The target is CheW, a bacterial chemotaxis protein, with the sequence: MSENTALATVMATDDLSNRFLTFAIEDTIYGISLVNVLEIIGIQSITAVPNIPSHVKGLINLRGKVVPVIDTRLKMNKSERPYDDLTCIIVIDIQDMHIGLIVDSVSEVISVDLNKAAVPPKTYVQENQFLSSVVQRENHTVLNIDLEKFLATDLRPY

The starting design is a 66-residue minibinder: QRRSEFLSEVLYVLYRLFRNYPSKLSKEEMREVMRKFLKENYDDLDDDEIEDYAEELYNMFEEVFQ

Backbone model:
Amino acid sequence: MSENTALATVMATDDLSNRFLTFAIEDTIYGISLVNVLEIIGIQSITAVPNIPSHVKGLINLRGKVVPVIDTRLKMNKSERPYDDLTCIIVIDIQDMHIGLIVDSVSEVISVDLNKAAVPPKTYVQENQFLSSVVQRENHTVLNIDLEKFLATDLRPY
Amino acid sequence: QRRSEFLSEVLYVLYRLFRNYPSKLSKEEMREVMRKFLKENYDDLDDDEIEDYAEELYNMFEEVFQ
């Protein structure tokens, strides 16, 4: 009788740690841990800040909060493209900082079975040293990102 | 009051950015960032108010970055 209640509590507590938000960059699907995701918004006006790297596109106003935004394509050393109505900003919380990640589109939330997640193959790792795992789905592969590795140069602690 | 909280938010974000990317904004560059940001996000501020925000932000920023 109480086993069902205890199991439900444990599963609710662990759901975010095993869940990933997936998004597209070019023809590739990436994932980031839902633990870090605060919200997803459409592209909006970005105020450029001079004298910073090109992948840091600038600042947005999110309901009175000032949030820096990063172009994920440029951070990955890929070609920039014009933003459109599929373009999203994924707002994340990492190391007590809110950062927006600009992505081509957002797809779905998936649950990752850690027993089926694989270490990234060398061919993926050569140009994607920020990957934490690879998840094979029926119709596509999801490349999960270690956000602290991906944003290491953007998150220096002091 | 509301002005002070807003400026603290902008200062915090700029401070974090320029700790990570060693560079410094001139007063002219700071004013332009603030002007663009306010015009894009607030349509009830006139040019004098925007310049006041920019000047105050620069003074706060200079103190932090000294």
């Amino acid at each position: 009788m109480s086993e069902n209640t205890a199991l439900a509590t444990v599963m609710a507590t662990d759901d975010l740690s095993n869940r990933f938000l997936t998004f597209a960059i070019e023809d590739t699907i990436y994932g980031i841990s839902l633990v870090n995701v605060l919200e997803i918004i459409g592209i909006q006006s970005i105020t450029a800040v001079p004298n910073i790297p090109s992948h840091v596109k600038g600042l947005i106003n999110l309901r009175g909060k000032v949030v820096p935004v990063i172009d994920t394509r440029l951070k990955m050393n890929k070609s920039e493209r014009p933003y459109d109505d599929l373009t999203c900003i994924i707002v994340i919380d990492i190391q007590d900082m809110h950062i927006g990640l600009i992505v081509d589109s957002v797809s779905e939330v998936i649950s990752v079975d850690l027993n089926k997640a694989a270490v990234p193959p060398k061919t993926y790792v050569q140009e994607n040293q920020f990957l934490s795992s690879v998840v094979q789905r029926e119709n596509h592969t999801v490349l999960n990102i270690d956000l602290e590795k991906f944003l290491a140069t953007d998150l220096r602690p002091y | 009051q509301r002005r002070s909280e807003f400026l603290s938010e902008v200062l915090y974000v700029l401070y974090r950015l320029f700790r990570n990317y060693p560079s410094k904004l001139s007063k002219e560059e700071m004013r332009e960032v603030m002007r663009k940001f306010l015009k894009e996000n607030y349509d009830d501020l006139d040019d004098d108010e925007i310049e006041d925000y920019a000047e105050e932000l620069y003074n706060m920023f200079e103190e932090v970055f000294q």

The site on CheW includes a loop bearing T47, V49, P50, N51 and I52, strand residues L59, N61, K65, V66 and P68, and the tail from D154 to Y158. The binder meets it with its first two helices and the loop between them. All structures and effects described here come from modelling, and none has been checked by experiment. Each step mutates the parent sequence, meaning the best design so far.

The first step, L17N, is predicted to destabilize the complex severely. Binder L17, in the first helix, rests against target P68, and with asparagine the model finds no reliable binding arrangement. A polar amide is probably a poor partner for the nonpolar proline ring.

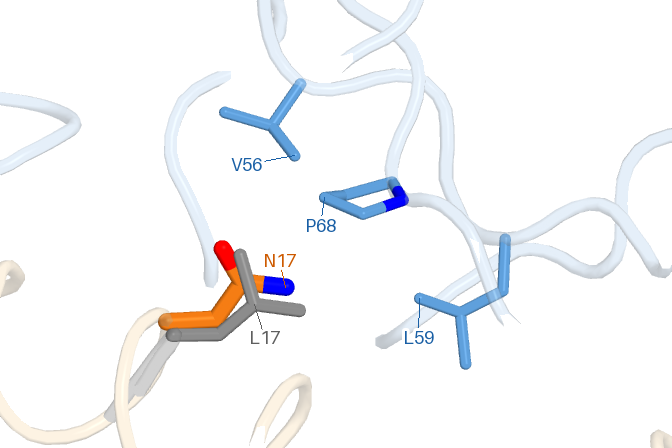
L17N near target V56, L59 and P68, with the old side chain gray, the new one orange and target residues blue, as in all close-ups. Throughout, dashed lines are the polar contacts of just the one model drawn; the description keeps to bonds found in a majority of the models.

R16Q with N20D scores far below the parent sequence. Binder R16 lies against target M97, while N20 hydrogen-bonds to the backbone of target D154. The mutant cannot be placed with confidence. Setting an aspartate beside D154 may cause repulsion, but either mutation could be responsible.

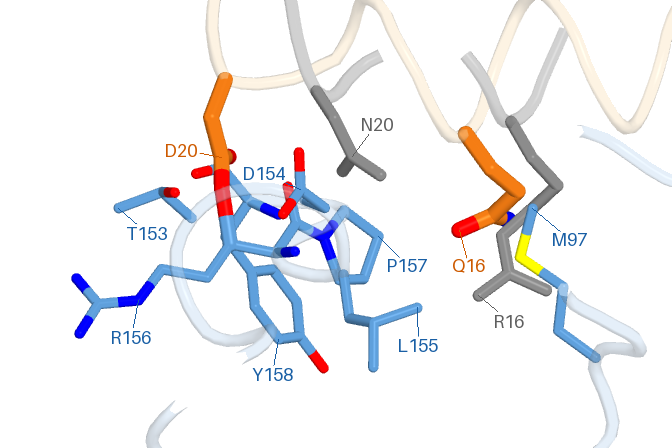
R16Q and N20D with target M97 and T153 to Y158.

N20T alone comes out behind in the prediction. Threonine still touches target D154 but lacks the asparagine's hydrogen bonds to the tail. Binder R19 and P22 gain contacts with target Y158, while binder Y12, L14 and E29 each lose one, so the cost may be spread across the interface.

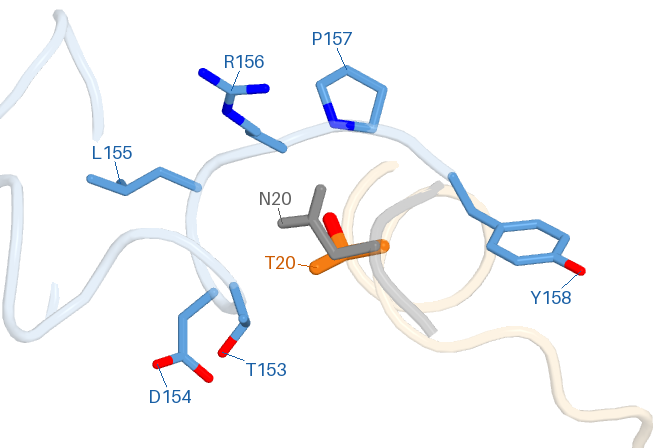
N20T beside target T153 to Y158.

Combining L14N and F37M is predicted to be highly damaging. Binder L14 covers target V49, and F37, in the second helix, spans target T47, L59, I60, N61 and V66. With both replaced, no dependable complex emerges, plausibly because two hydrophobic supports are disturbed at once.

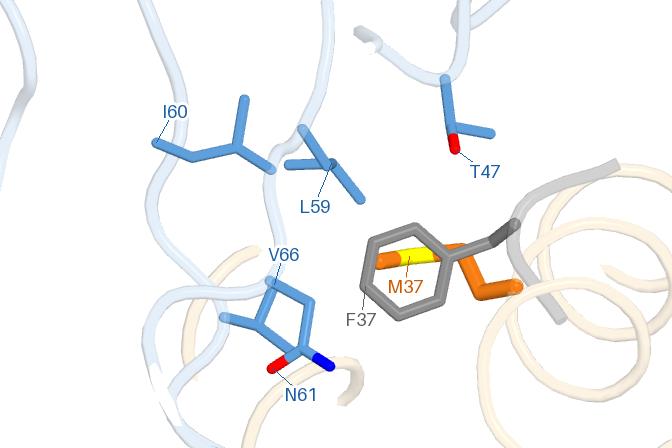
F37M with target T47, L59, I60, N61 and V66.

F37L scores below the parent sequence. Leucine keeps target T47 and L59 but no longer reaches I60, N61 or V66, although binder N41 gains a hydrogen bond to N61. This patch seems to need the breadth of a ring as well as hydrophobicity.

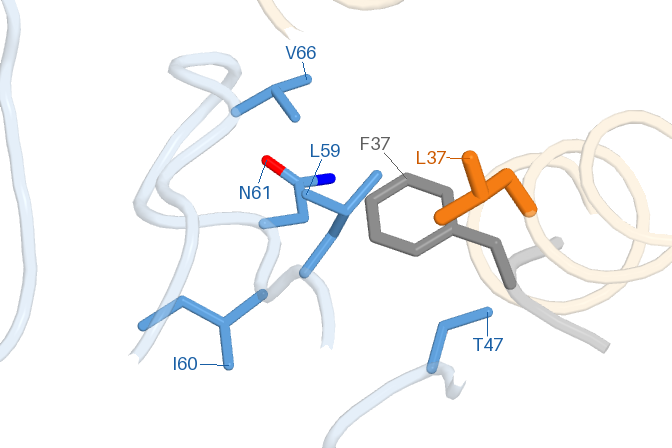
F37L against target T47, L59, I60, N61 and V66.

F6L is predicted to stabilize the complex. Binder F6, early in the first helix, has no lasting contact with the target, and leucine only grazes target V66. So little contact does not explain the gain. F6L joins the parent sequence.

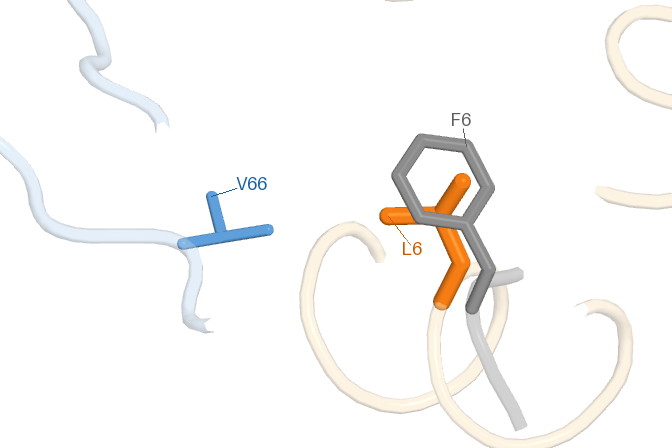
F6L near target V66.

The pair R19K and L25A falls far behind in the prediction. Lysine rests against target R156, which the arginine only brushed, but alanine in the binder's loop gives up the leucine's contact with target V49 and P50. Binder N20 also loses its hydrogen bond to target D154, while Y15 and R16 gain bonds to target R156. Uncovering the nonpolar loop residues is a likely cost, though it is not tested alone.

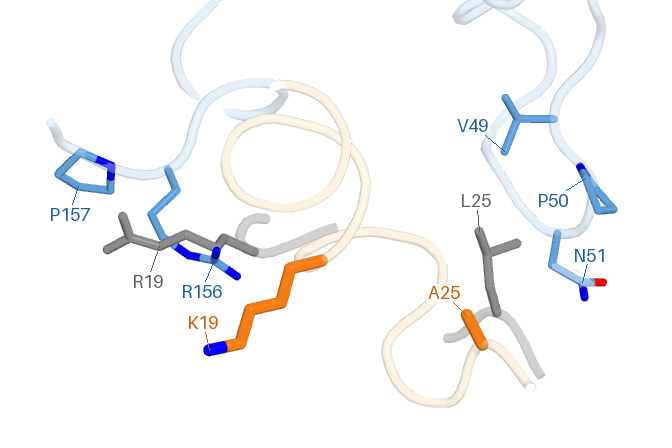
R19K and L25A with target V49, P50, N51, R156 and P157.

Y12A is predicted to be damaging. In this parent sequence the tyrosine only skims target D96, and alanine makes no lasting contact. Binder L17 also leaves target P68, and binder Y21 no longer lies against target D154, suggesting that Y12 helps seat its neighbors.

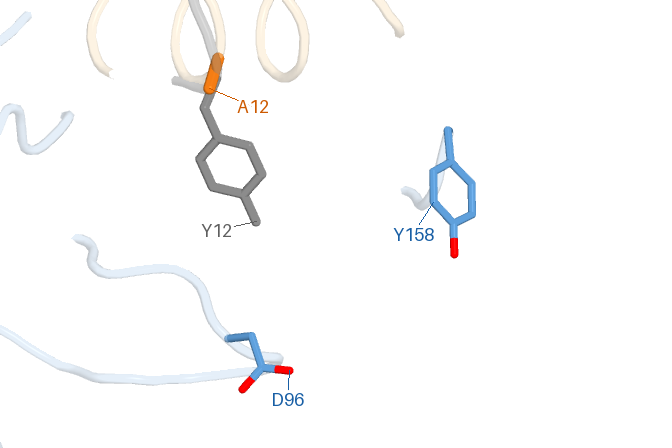
Y12A near target D96 and Y158.

Together, N20Q and F37Y are predicted to destabilize the complex strongly. The longer glutamine moves its hydrogen bond from the backbone of target D154 to that of T153. Tyrosine keeps most of the phenylalanine's contacts and bonds to target N61, but loses I60. Burying its hydroxyl may be costly, or the shift at the tail may be; the pair cannot tell us which.

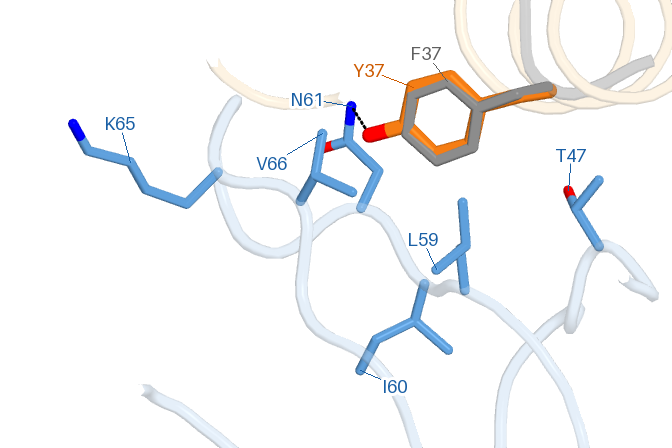
F37Y with target T47, L59, I60, N61, K65 and V66.

The charge reversal E9K scores below the parent sequence. Binder E9, in the first helix, forms a salt bridge with target K65 and a hydrogen bond to the backbone of V66. Lysine loses both and bonds to the backbone of target G64 instead, apparently a poor exchange for pairing opposite charges.

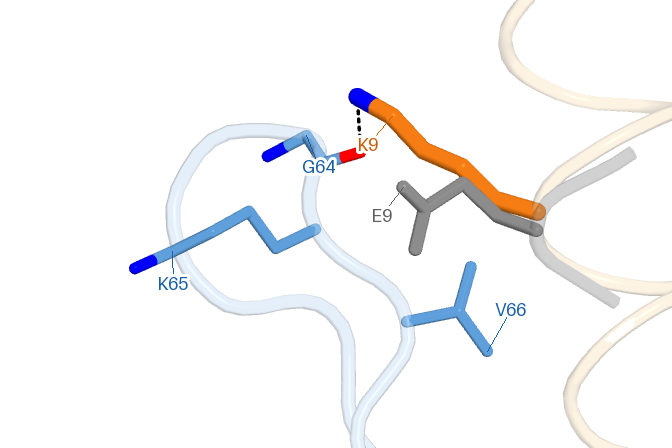
E9K beside target G64, K65 and V66.

L14K with V33S comes out far behind in the prediction. Binder L14 and V33 meet target V49 from different helices, and the mutant yields no trustworthy docked structure. A charge and a hydroxyl probably cannot replace that hydrocarbon cover.

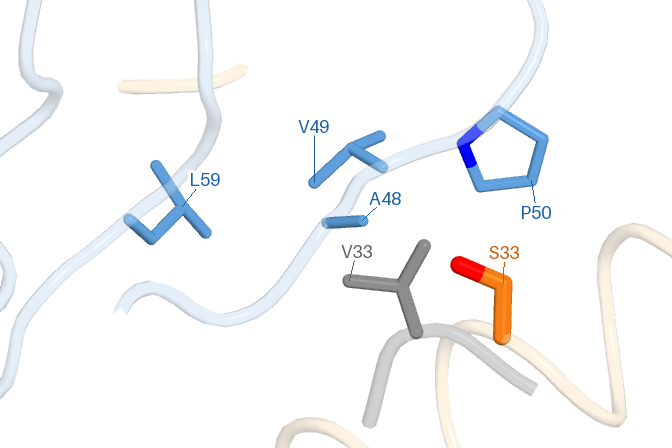
V33S near target A48, V49, P50 and L59.

E29F and N41E, both in the second helix, together score far below the parent sequence. Phenylalanine touches target V49 and P50 but cannot make the glutamate's hydrogen bond to N51. The new E41 bonds to target N61, yet binder L14 loses target V49 and binder E9 loses its bond to target V66. New contacts can evidently come at the expense of existing ones.

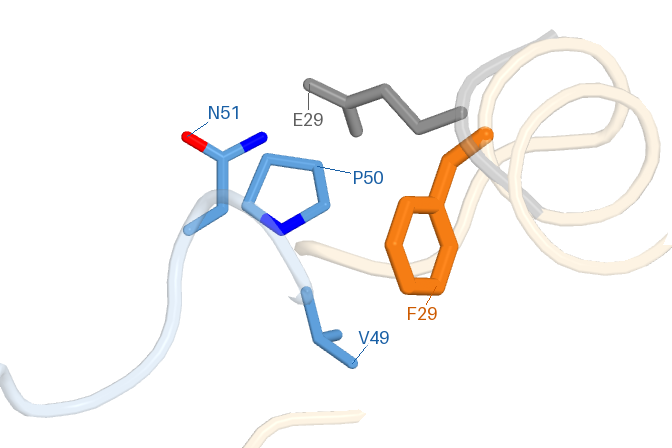
E29F with target V49, P50 and N51.

N20T paired with E29Q is predicted to be advantageous. Threonine again touches target D154 without the backbone hydrogen bond, while glutamine preserves the contact with target P50 and the bond to N51. Binder L17 and F18 each lose a contact, so the contacts offer no clear reason for the gain. N20T alone was unfavorable, which hints at a benefit from neutralizing position 29, but that earlier step also lacked F6L. Both mutations are carried forward.

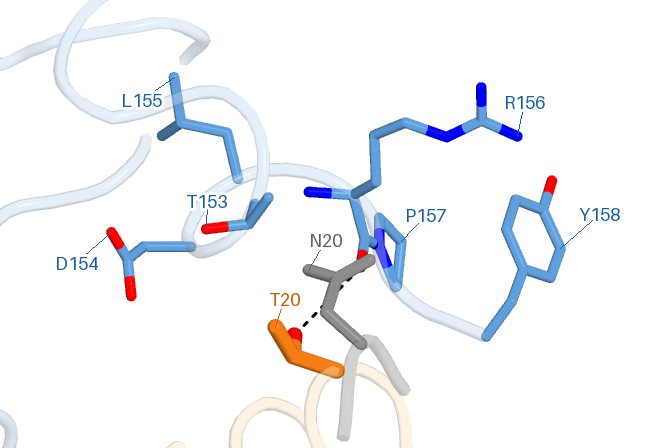
N20T beside target T153 to Y158.

E40L comes out ahead in the prediction. Binder E40, late in the second helix, hydrogen-bonds to target T47; leucine instead nestles against S45 and T47, and binder Y42 gains contact with target N61. An exposed hydrogen bond competes with water, so nonpolar contact may be worth more here. E40L enters the parent sequence.

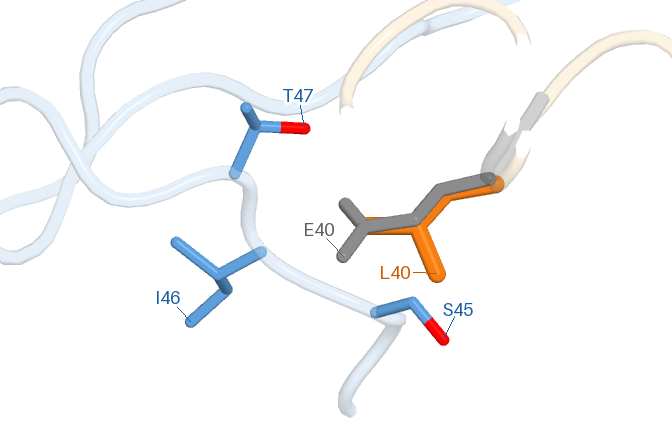
E40L against target S45, I46 and T47.

Q29P with N41S is predicted to be very damaging. Serine hydrogen-bonds to target N61, but proline loses the bond to target N51 and scarcely reaches P50. Despite some new contacts elsewhere, binder E9 and V10 lose interactions around target K65 and V66. Proline may distort the second helix, though its effect is not isolated.

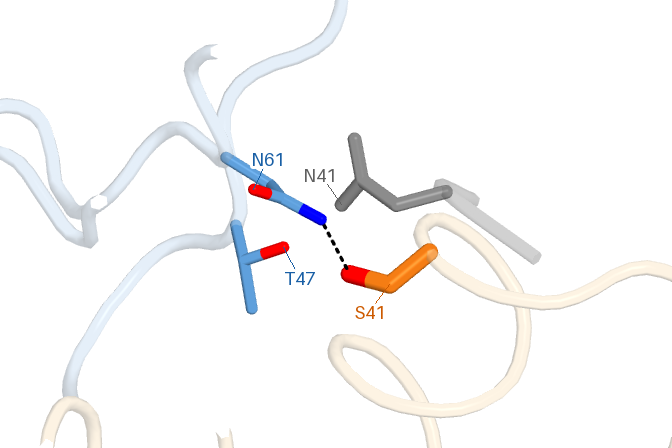
N41S near target T47 and N61.

L14F scores far below the parent sequence. The ring contacts target L59 in place of V49, and binder E9 and V10 again lose interactions around target K65 and V66. The bulkier side chain probably displaces the first helix, so hydrophobicity alone seems insufficient here.

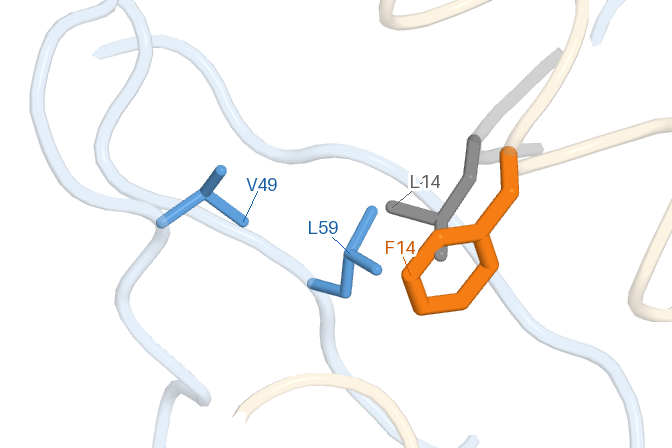
L14F with target V49 and L59.

The best design carries F6L, N20T, E29Q and E40L. It scores far above the start and has a confidently predicted interface. Its sequence is: QRRSELLSEVLYVLYRLFRTYPSKLSKEQMREVMRKFLKLNYDDLDDDEIEDYAEELYNMFEEVFQ

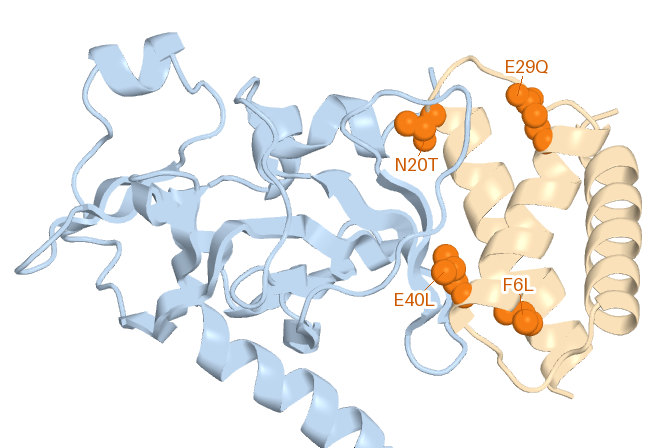
The final complex, with the target pale blue, the binder pale orange and the side chains that differ from the start as orange spheres.

The predictions favor a binder with a closely fitted hydrophobic center: leucine at 14 against target V49, and phenylalanine at 37 across target T47, L59, N61 and V66. Binder V13, F18, Y21, L25 and V33 extend this cover, although none was varied alone. Leucine at 17 and tyrosine at 12 appear worth keeping even without steady target contacts in the final model.

Around the edge, the predictions favor an acid at binder position 9 facing target K65, leucine at 40 beside target S45 and T47, and leucine over phenylalanine at 6. At 29 they favor a side chain able to hydrogen-bond to target N51, with glutamine there and threonine at 20 supported only as a pair. They argue against polar residues in the hydrophobic center, a ring at 14, a smaller side chain at 37 and a positive charge at 9.